The target was bacterial elongation factor Ts, the nucleotide exchange factor for elongation factor Tu. Its site for this 64-residue helical minibinder combined a largely nonpolar patch of helix and loop with neighboring strands and a partly charged rim.

Target sequence: MAAATSDDIKRLREETSCGVIDCKKALEEAKGDFNKAKEFLRKRGLEMAAKKSDRAVKEGRVETYIHTGNKIGVLVEVNCETDFVARNEDFCRFSREVAMHIAAMAPENVPALLQQLFVREPGKSIQDLLNELVAKIGENIVVSRFMRFKVGE

Starting binder sequence: GEEEEEREERFERAKEAARRQIEEQAEEEGLSEEEVQEMIQIVYEILAYAEFYGEEEEEEEEEQ

Computed backbone of the complex, before any changes:
């Protein structure tokens, strides 16, 4: 039985947004290696998201971000299966963070956006964050489209 | 304390990683040096905002 400390579990929960049980199992499987536990959870989230990726998404929200100075603005549509998830705090936070990320990194399109490293946690791509959210919420979630305006373009 | 130092190290790592990502994007897309610097500044401003916002959420949760 691999040892998992309370401090490591707390940190892993904070960094991955996974539940206590999953974080403990990941640390045990990684034999206490924190970075290996994070990678295990990342791969699990990818697998879980893949199982849901063909589900129709009919609900969601349009999120907006206007950067300070009002020279850059973003609209992004993030979809999910139910209206309950569309109002969920984690879903809304993800949508806001994606909008801010688009403002910063100016991805050309959604595939490019998904491959970009998240500005707040550059060890994870936007796709990784999406997979984690899908695993946590249990519904298919898709970033459908976005527009980025910059004054003078 | 130790948590604040860890947060500052994450903040600095995020800034460095964003700069590298922007420089790679610039090479691939042919971005001008001026555009690169604008993107870097925007990233730094967004990272500073997110750090402040995260601290506000922690204070509200403690009151509960």
């Amino acid at each position: 039985m691999a040892a998992a400390t309370s401090d490591d579990i707390k940190r892993l929960r904070e960094e991955t947004s996974c539940g206590v049980i999953d974080c403990k199992k990941a640390l045990e499987e990684a034999k206490g290696d924190f970075n290996k536990a994070k990678e295990f959870l990342r791969k699990r989230g990818l697998e879980m998201a893949a199982k849901k990726s063909d589900r129709a998404v009919k609900e969601g929200r349009v999120e907006t971000y206007i950067h300070t100075g009002n020279k850059i603005g973003v609209l992004v549509e993030v979809n999910c299966e139910t209206d309950f998830v569309a109002r969920n705090e984690d879903f809304c936070r993800f949508s806001r963070e994606v909008a801010m990320h688009i403002a910063a990194m100016a991805p050309e399109n959604v595939p490019a956006l998904l491959q970009q490293l998240f500005v707040r946690e550059p060890g994870k791509s936007i796709q990784d964050l999406l997979n984690e959210l899908v695993a946590k919420i249990g519904e298919n979630i898709v970033v459908s489209r976005f527009m980025r305006f910059k004054v003078g373009e | 304390g130790e948590e604040e130092e860890e947060r500052e190290e994450r903040f600095e790592r995020a800034k460095e990683a964003a700069r590298r990502q922007i420089e790679e994007q610039a090479e691939e897309e042919g971005l001008s040096e001026e555009e690169v610097q604008e993107m870097i500044q925007i990233v730094y401003e967004i990272l500073a905002y997110a750090e402040f916002y995260g601290e506000e959420e922690e204070e509200e949760e403690e009151e509960q």

At the start, the binder's first helix laid A17, Q21, I22 and Q25 along target M105, Q116, L117 and P122. Its second helix ran from target K150, past H67, M100 and A104, to V119 and R120. All structures and mutation effects described here came from computational predictions, and none was measured. Each candidate was built from and compared with the reference, meaning the best design up to that point.

The first candidate carried E3→Q, Q21→V and Y49→W, and predicted affinity fell. In the first helix, Q21 had rested on target M105 and L117 and hydrogen-bonded to the L117 backbone. Valine touched L117, V119 and P122, but its side chain could not form that bond. In the second helix, W49 lost the tyrosine's contact with target M100, while position 3 made no lasting contact in either form. The binder also shifted, and its I46 left target A104.

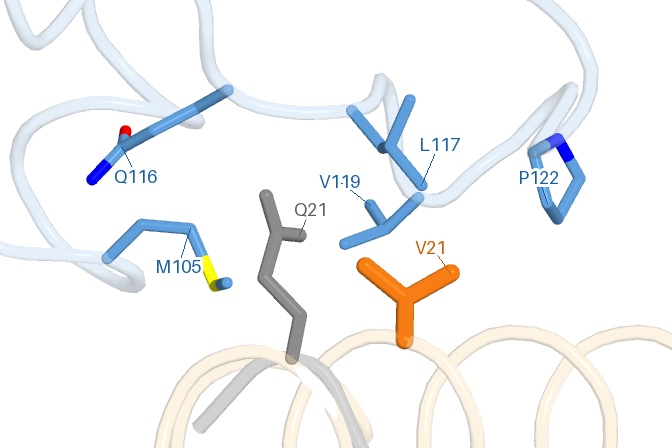
Binder mutation Q21→V near target M105, Q116, L117, V119 and P122, with the old side chain in gray, the new one in orange and target residues in blue. In every panel, a dashed line is a polar contact in that particular model; a bond that most other predictions lack is treated as absent in the text.

Pairing L47→M with A50→E in the second helix was computed to be unfavorable. L47 had lain against target V119 and R120, which methionine only grazed. E50 kept alanine's contact with R120, added a salt bridge to it and reached target M100, but it also brought a negative charge close to target E97. Repulsion and looser packing may have outweighed the new ion pair.

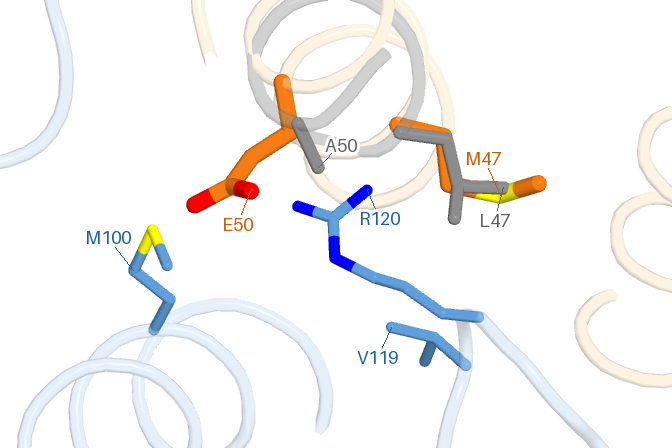
Binder mutations A50→E and L47→M with target M100, V119 and R120.

I22→M together with E45→Q was predicted to weaken binding. In the reference, I22 sat against target M105, and E45 both leaned on and hydrogen-bonded to target H67. The candidate could not be placed reliably on the target, so it was unclear whether the more flexible methionine, the missing charge or both were responsible.

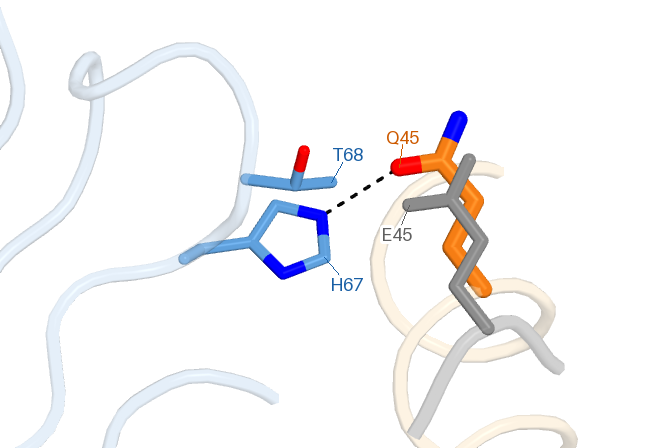
Binder mutation E45→Q beside target H67 and T68.

With E45→D and I46→F, predicted affinity fell. The shorter aspartate preserved both the hydrogen bond and the packing with target H67. Position 46 changed more: isoleucine had nestled among target Y65, H67, M100 and A104, whereas phenylalanine kept only M100 and reached H101, F118 and V119. The ring probably fitted poorly in the space that isoleucine had filled, and its new partners did not appear to compensate.

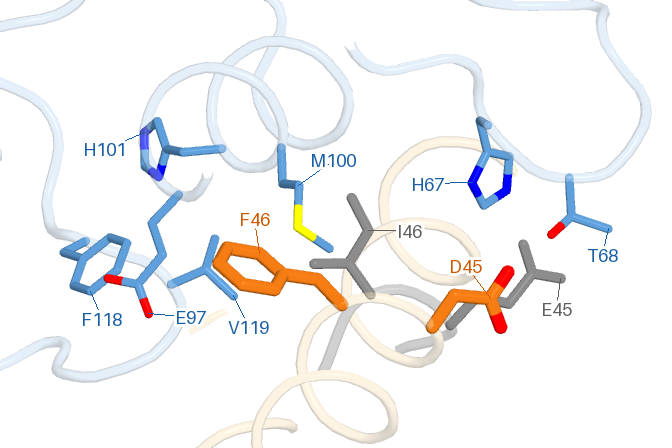
Binder mutations I46→F and E45→D among target H67, M100, H101, F118 and V119.

The combination of E38→Q and L47→I was expected to reduce affinity. Neutral glutamine gave up the salt bridge from E38 to target K150 and found no stable replacement. Isoleucine, although the same size as leucine, branches closer to the backbone, and it lost target R120 while only brushing V119. Either loss could have contributed.

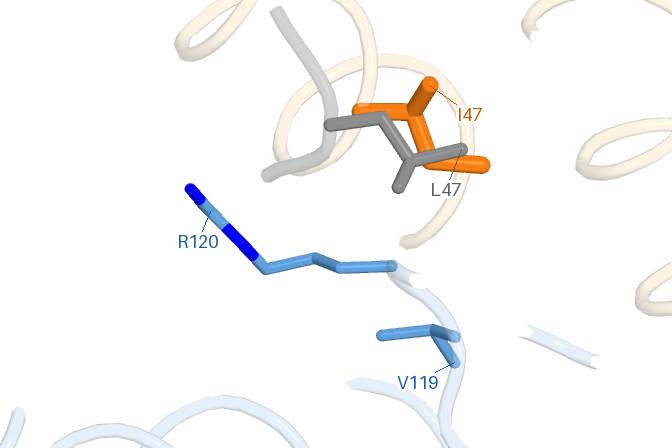
Binder mutation L47→I next to target V119 and R120.

A17→V with I46→L was predicted to be strongly deleterious. A17 had fitted against target P122, and I46 had occupied the middle of the site. No dependable bound arrangement emerged for this candidate. Both mutations kept their positions nonpolar, which suggested that side-chain shape mattered at one or both of them.

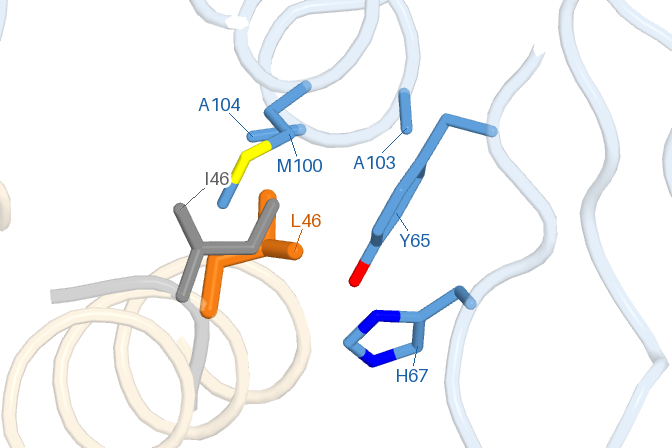
Binder mutation I46→L amid target Y65, H67, M100, A103 and A104.

A candidate bearing Q21→L, Y49→F and E51→L was computed to be unfavorable. Like valine before it, leucine could not reproduce the hydrogen bond from Q21 to the target L117 backbone. Y49 had touched target M100, and E51 had no regular partner at this stage. The candidate's placement was uncertain, leaving the missing bond as only one possible explanation.

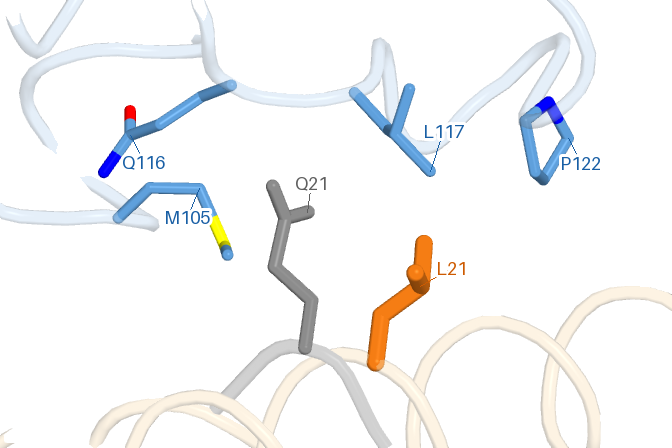
Binder mutation Q21→L with target M105, Q116, L117 and P122.

Introducing A17→F and Q25→I into the first helix was predicted to weaken binding. Phenylalanine put a large ring where a methyl group had met target P122. Isoleucine removed the amide through which Q25 had hydrogen-bonded to target Q116 and the M105 backbone. Crowding and lost polar contacts were both plausible, although the modelled complex was too uncertain to show either.

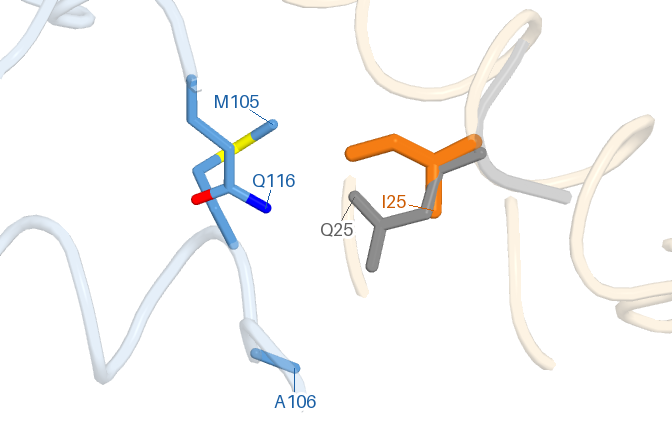
Binder mutation Q25→I near target M105, A106 and Q116.

When I46→H was combined with Y53→W, predicted affinity fell sharply. Histidine placed a polar ring at a position that had been surrounded by target Y65, H67, M100 and A104, whereas Y53 had made no consistent contact. That made position 46 the likelier cause, but the mutations were not separated and no reliable pose was obtained.

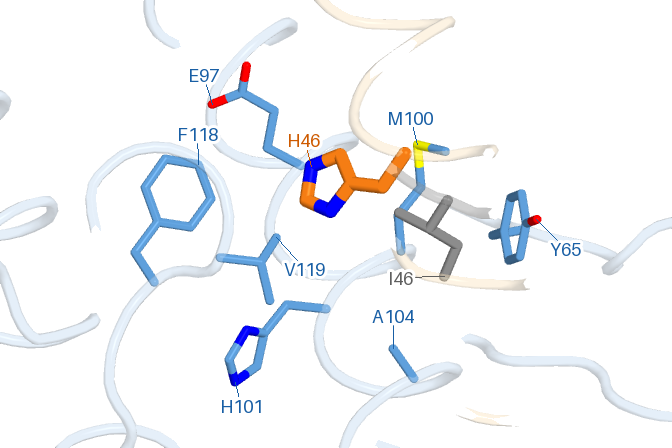
Binder mutation I46→H among target Y65, M100, H101, A104, F118 and V119.

V43→A and E58→Q, both in the second helix, were together computed to be favorable. Valine had pressed on target V119, while alanine merely skimmed A104, and position 58 had no persistent partner before or after. Around them, binder I46 gained target A103, Y49 gained Y65 and A50 gained M100. Meanwhile, binder M39 lost target M105, and I42 lost H67 and A104. A smaller residue at 43 may have let the helix settle differently. This candidate became the reference.

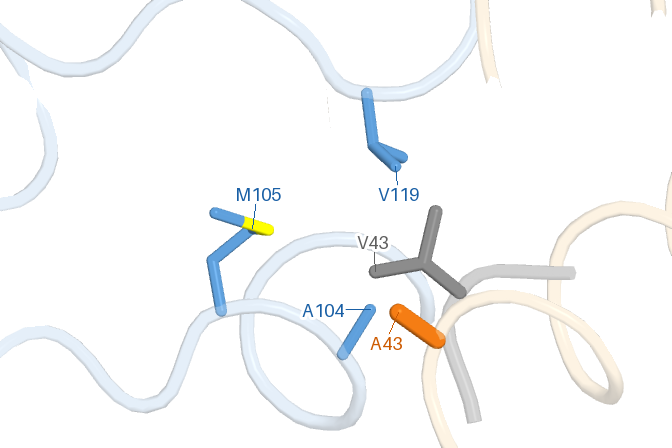
Binder mutation V43→A with target A104, M105 and V119.

Adding A14→L and L31→W was expected to enhance affinity. In the first helix, A14 had scarcely reached target V119, R120 and P122, and the longer leucine packed against the latter two. Binder R10 gained a hydrogen bond to the target R120 backbone, although this brought two positive charges close. Other apparent costs were binder E29 nearing target E108, binder Y49 leaving Y65 and M100, and binder E57 losing a salt bridge to R96. Loop position 31 made no lasting contact in either form, so L14 was the more plausible contributor. Both mutations were carried forward.

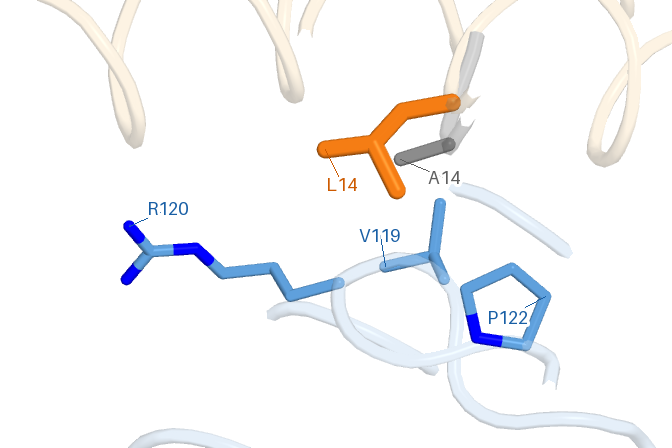
Binder mutation A14→L beside target V119, R120 and P122.

The set Q25→I, A50→D and E51→Q was predicted to weaken binding greatly. I25 lost the hydrogen bond to target Q116. In the current reference, target R120 received a backbone hydrogen bond from A50 and a salt bridge from E51. Both disappeared, although D50 touched R120 and formed its own salt bridge. Binder I42 also slipped off target K150. As with E50 earlier, an ion pair from position 50 was not enough to make the candidate favorable.

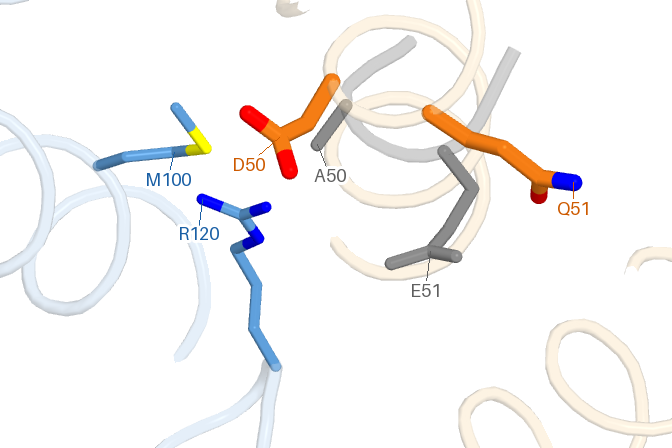
Binder mutations A50→D and E51→Q with target M100 and R120.

Two charge reversals, E45→K and E51→K, were computed to be highly unfavorable. E45 had been only lightly in touch with target H67, but E51 had been paired with target R120, which a lysine would tend to repel. This remained a chemical inference, because the candidate had no trustworthy pose of its own.

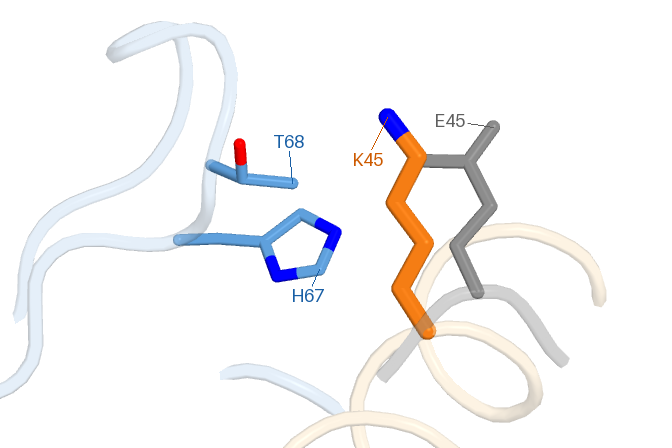
Binder mutation E45→K near target H67 and T68, with the candidate laid onto the reference pose.

With E33→P, M39→R and I42→D in the second helix, predicted affinity rose. I42 had rested on target I72 and K150. Aspartate kept the I72 contact and formed salt bridges with both R148 and K150, matching the positive charge on that strand. R39 loosened methionine's contact with target A106 and only brushed A104 through A106, while position 33 had no steady partner before or after. The salt bridges offered the likeliest explanation, though D42 was not tested alone. All three mutations entered the reference.

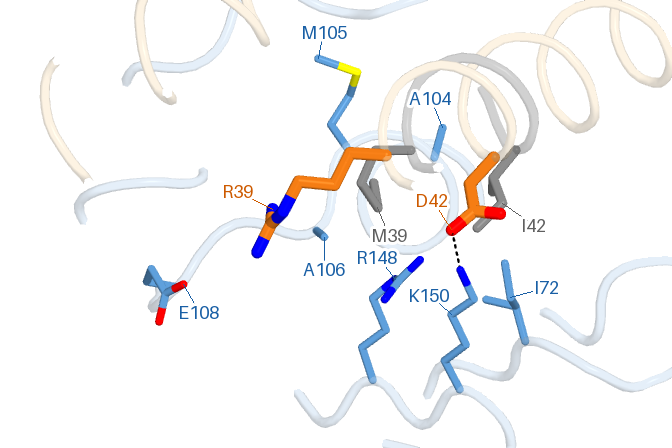
Binder mutations I42→D and M39→R with target I72, A104, M105, A106, R148 and K150.

R20→K, A50→V and E57→G were jointly predicted to be neutral. Valine stayed against target R120 and added M100 but lacked alanine's backbone hydrogen bond to R120, perhaps an even trade. Positions 20 and 57 did not consistently engage the target in either design. The reference was retained.

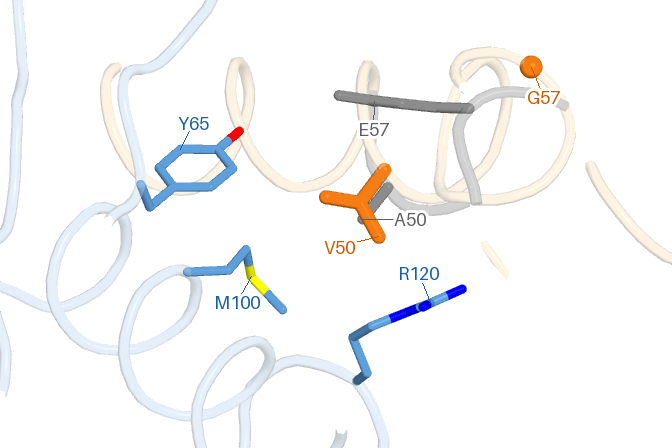
Binder mutations A50→V and E57→G, shown with target Y65, M100 and R120.

After E35→K and Y49→T, predicted affinity was essentially unchanged. Y49 had lain against target H67 and T68, whereas the smaller threonine only skimmed these and Y65. Position 35 had no regular contact either way. Elsewhere, binder I46 gained target Y65, binder R39 settled on A106 but approached the like-charged R148, and binder Q21 lost Q116. These shifts may have cancelled out, and neither mutation was kept.

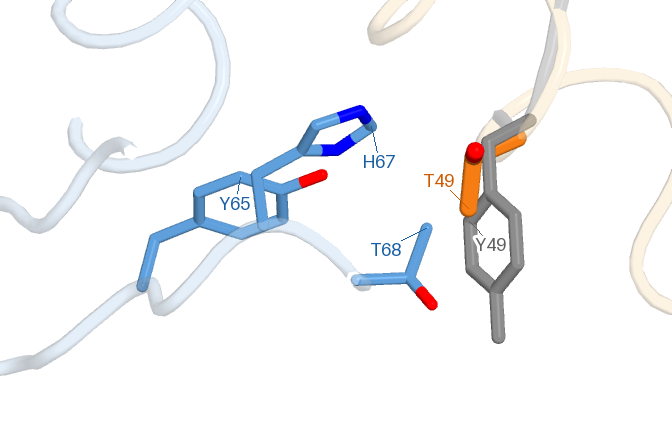
Binder mutation Y49→T beside target Y65, H67 and T68.

The best design therefore carried A14→L, L31→W, E33→P, M39→R, I42→D, V43→A and E58→Q. Its interface was modelled with confidence, and it was predicted to bind far more strongly than the starting design.

Final binder sequence: GEEEEEREERFERLKEAARRQIEEQAEEEGWSPEEVQERIQDAYEILAYAEFYGEEEQEEEEEQ

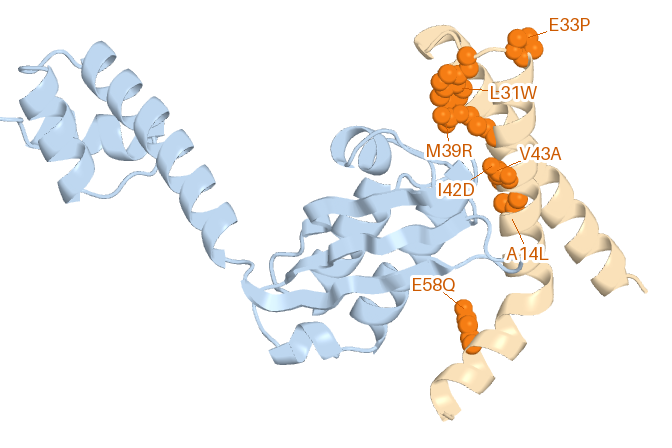
The whole final complex, with the target in pale blue, the binder in pale orange and side chains that differ from the start as orange spheres.

Overall, the predictions favored a closely fitted nonpolar center with polar partners around it. On the binder's second helix, that meant isoleucine at 46 against target H67, M100, A103 and A104, leucine at 47 against V119 and R120, and a small residue at 43. Acidic side chains suited position 38 opposite target K150, position 42 opposite R148 and K150, and position 51 opposite R120. Position 50 accommodated alanine or valine, and position 49 tyrosine or threonine. On the first helix, the preferred design had leucine at 14 and alanine at 17 by target P122, isoleucine at 22 on M105, and glutamines at 21 and 25 for hydrogen bonds to the L117 backbone and Q116.

The predictions disfavored candidates that reshaped binder I46 or L47, enlarged A17, made Q21 or Q25 nonpolar, replaced E45, removed the negative charge at 38 or 51, or put an acid at 50. Because mutations always came in groups, these were inferred preferences. Together they favored preserving the shape of the central side chains and the hydrogen bonds beside them, while placing acids at 38, 42 and 51 to meet the target's basic rim.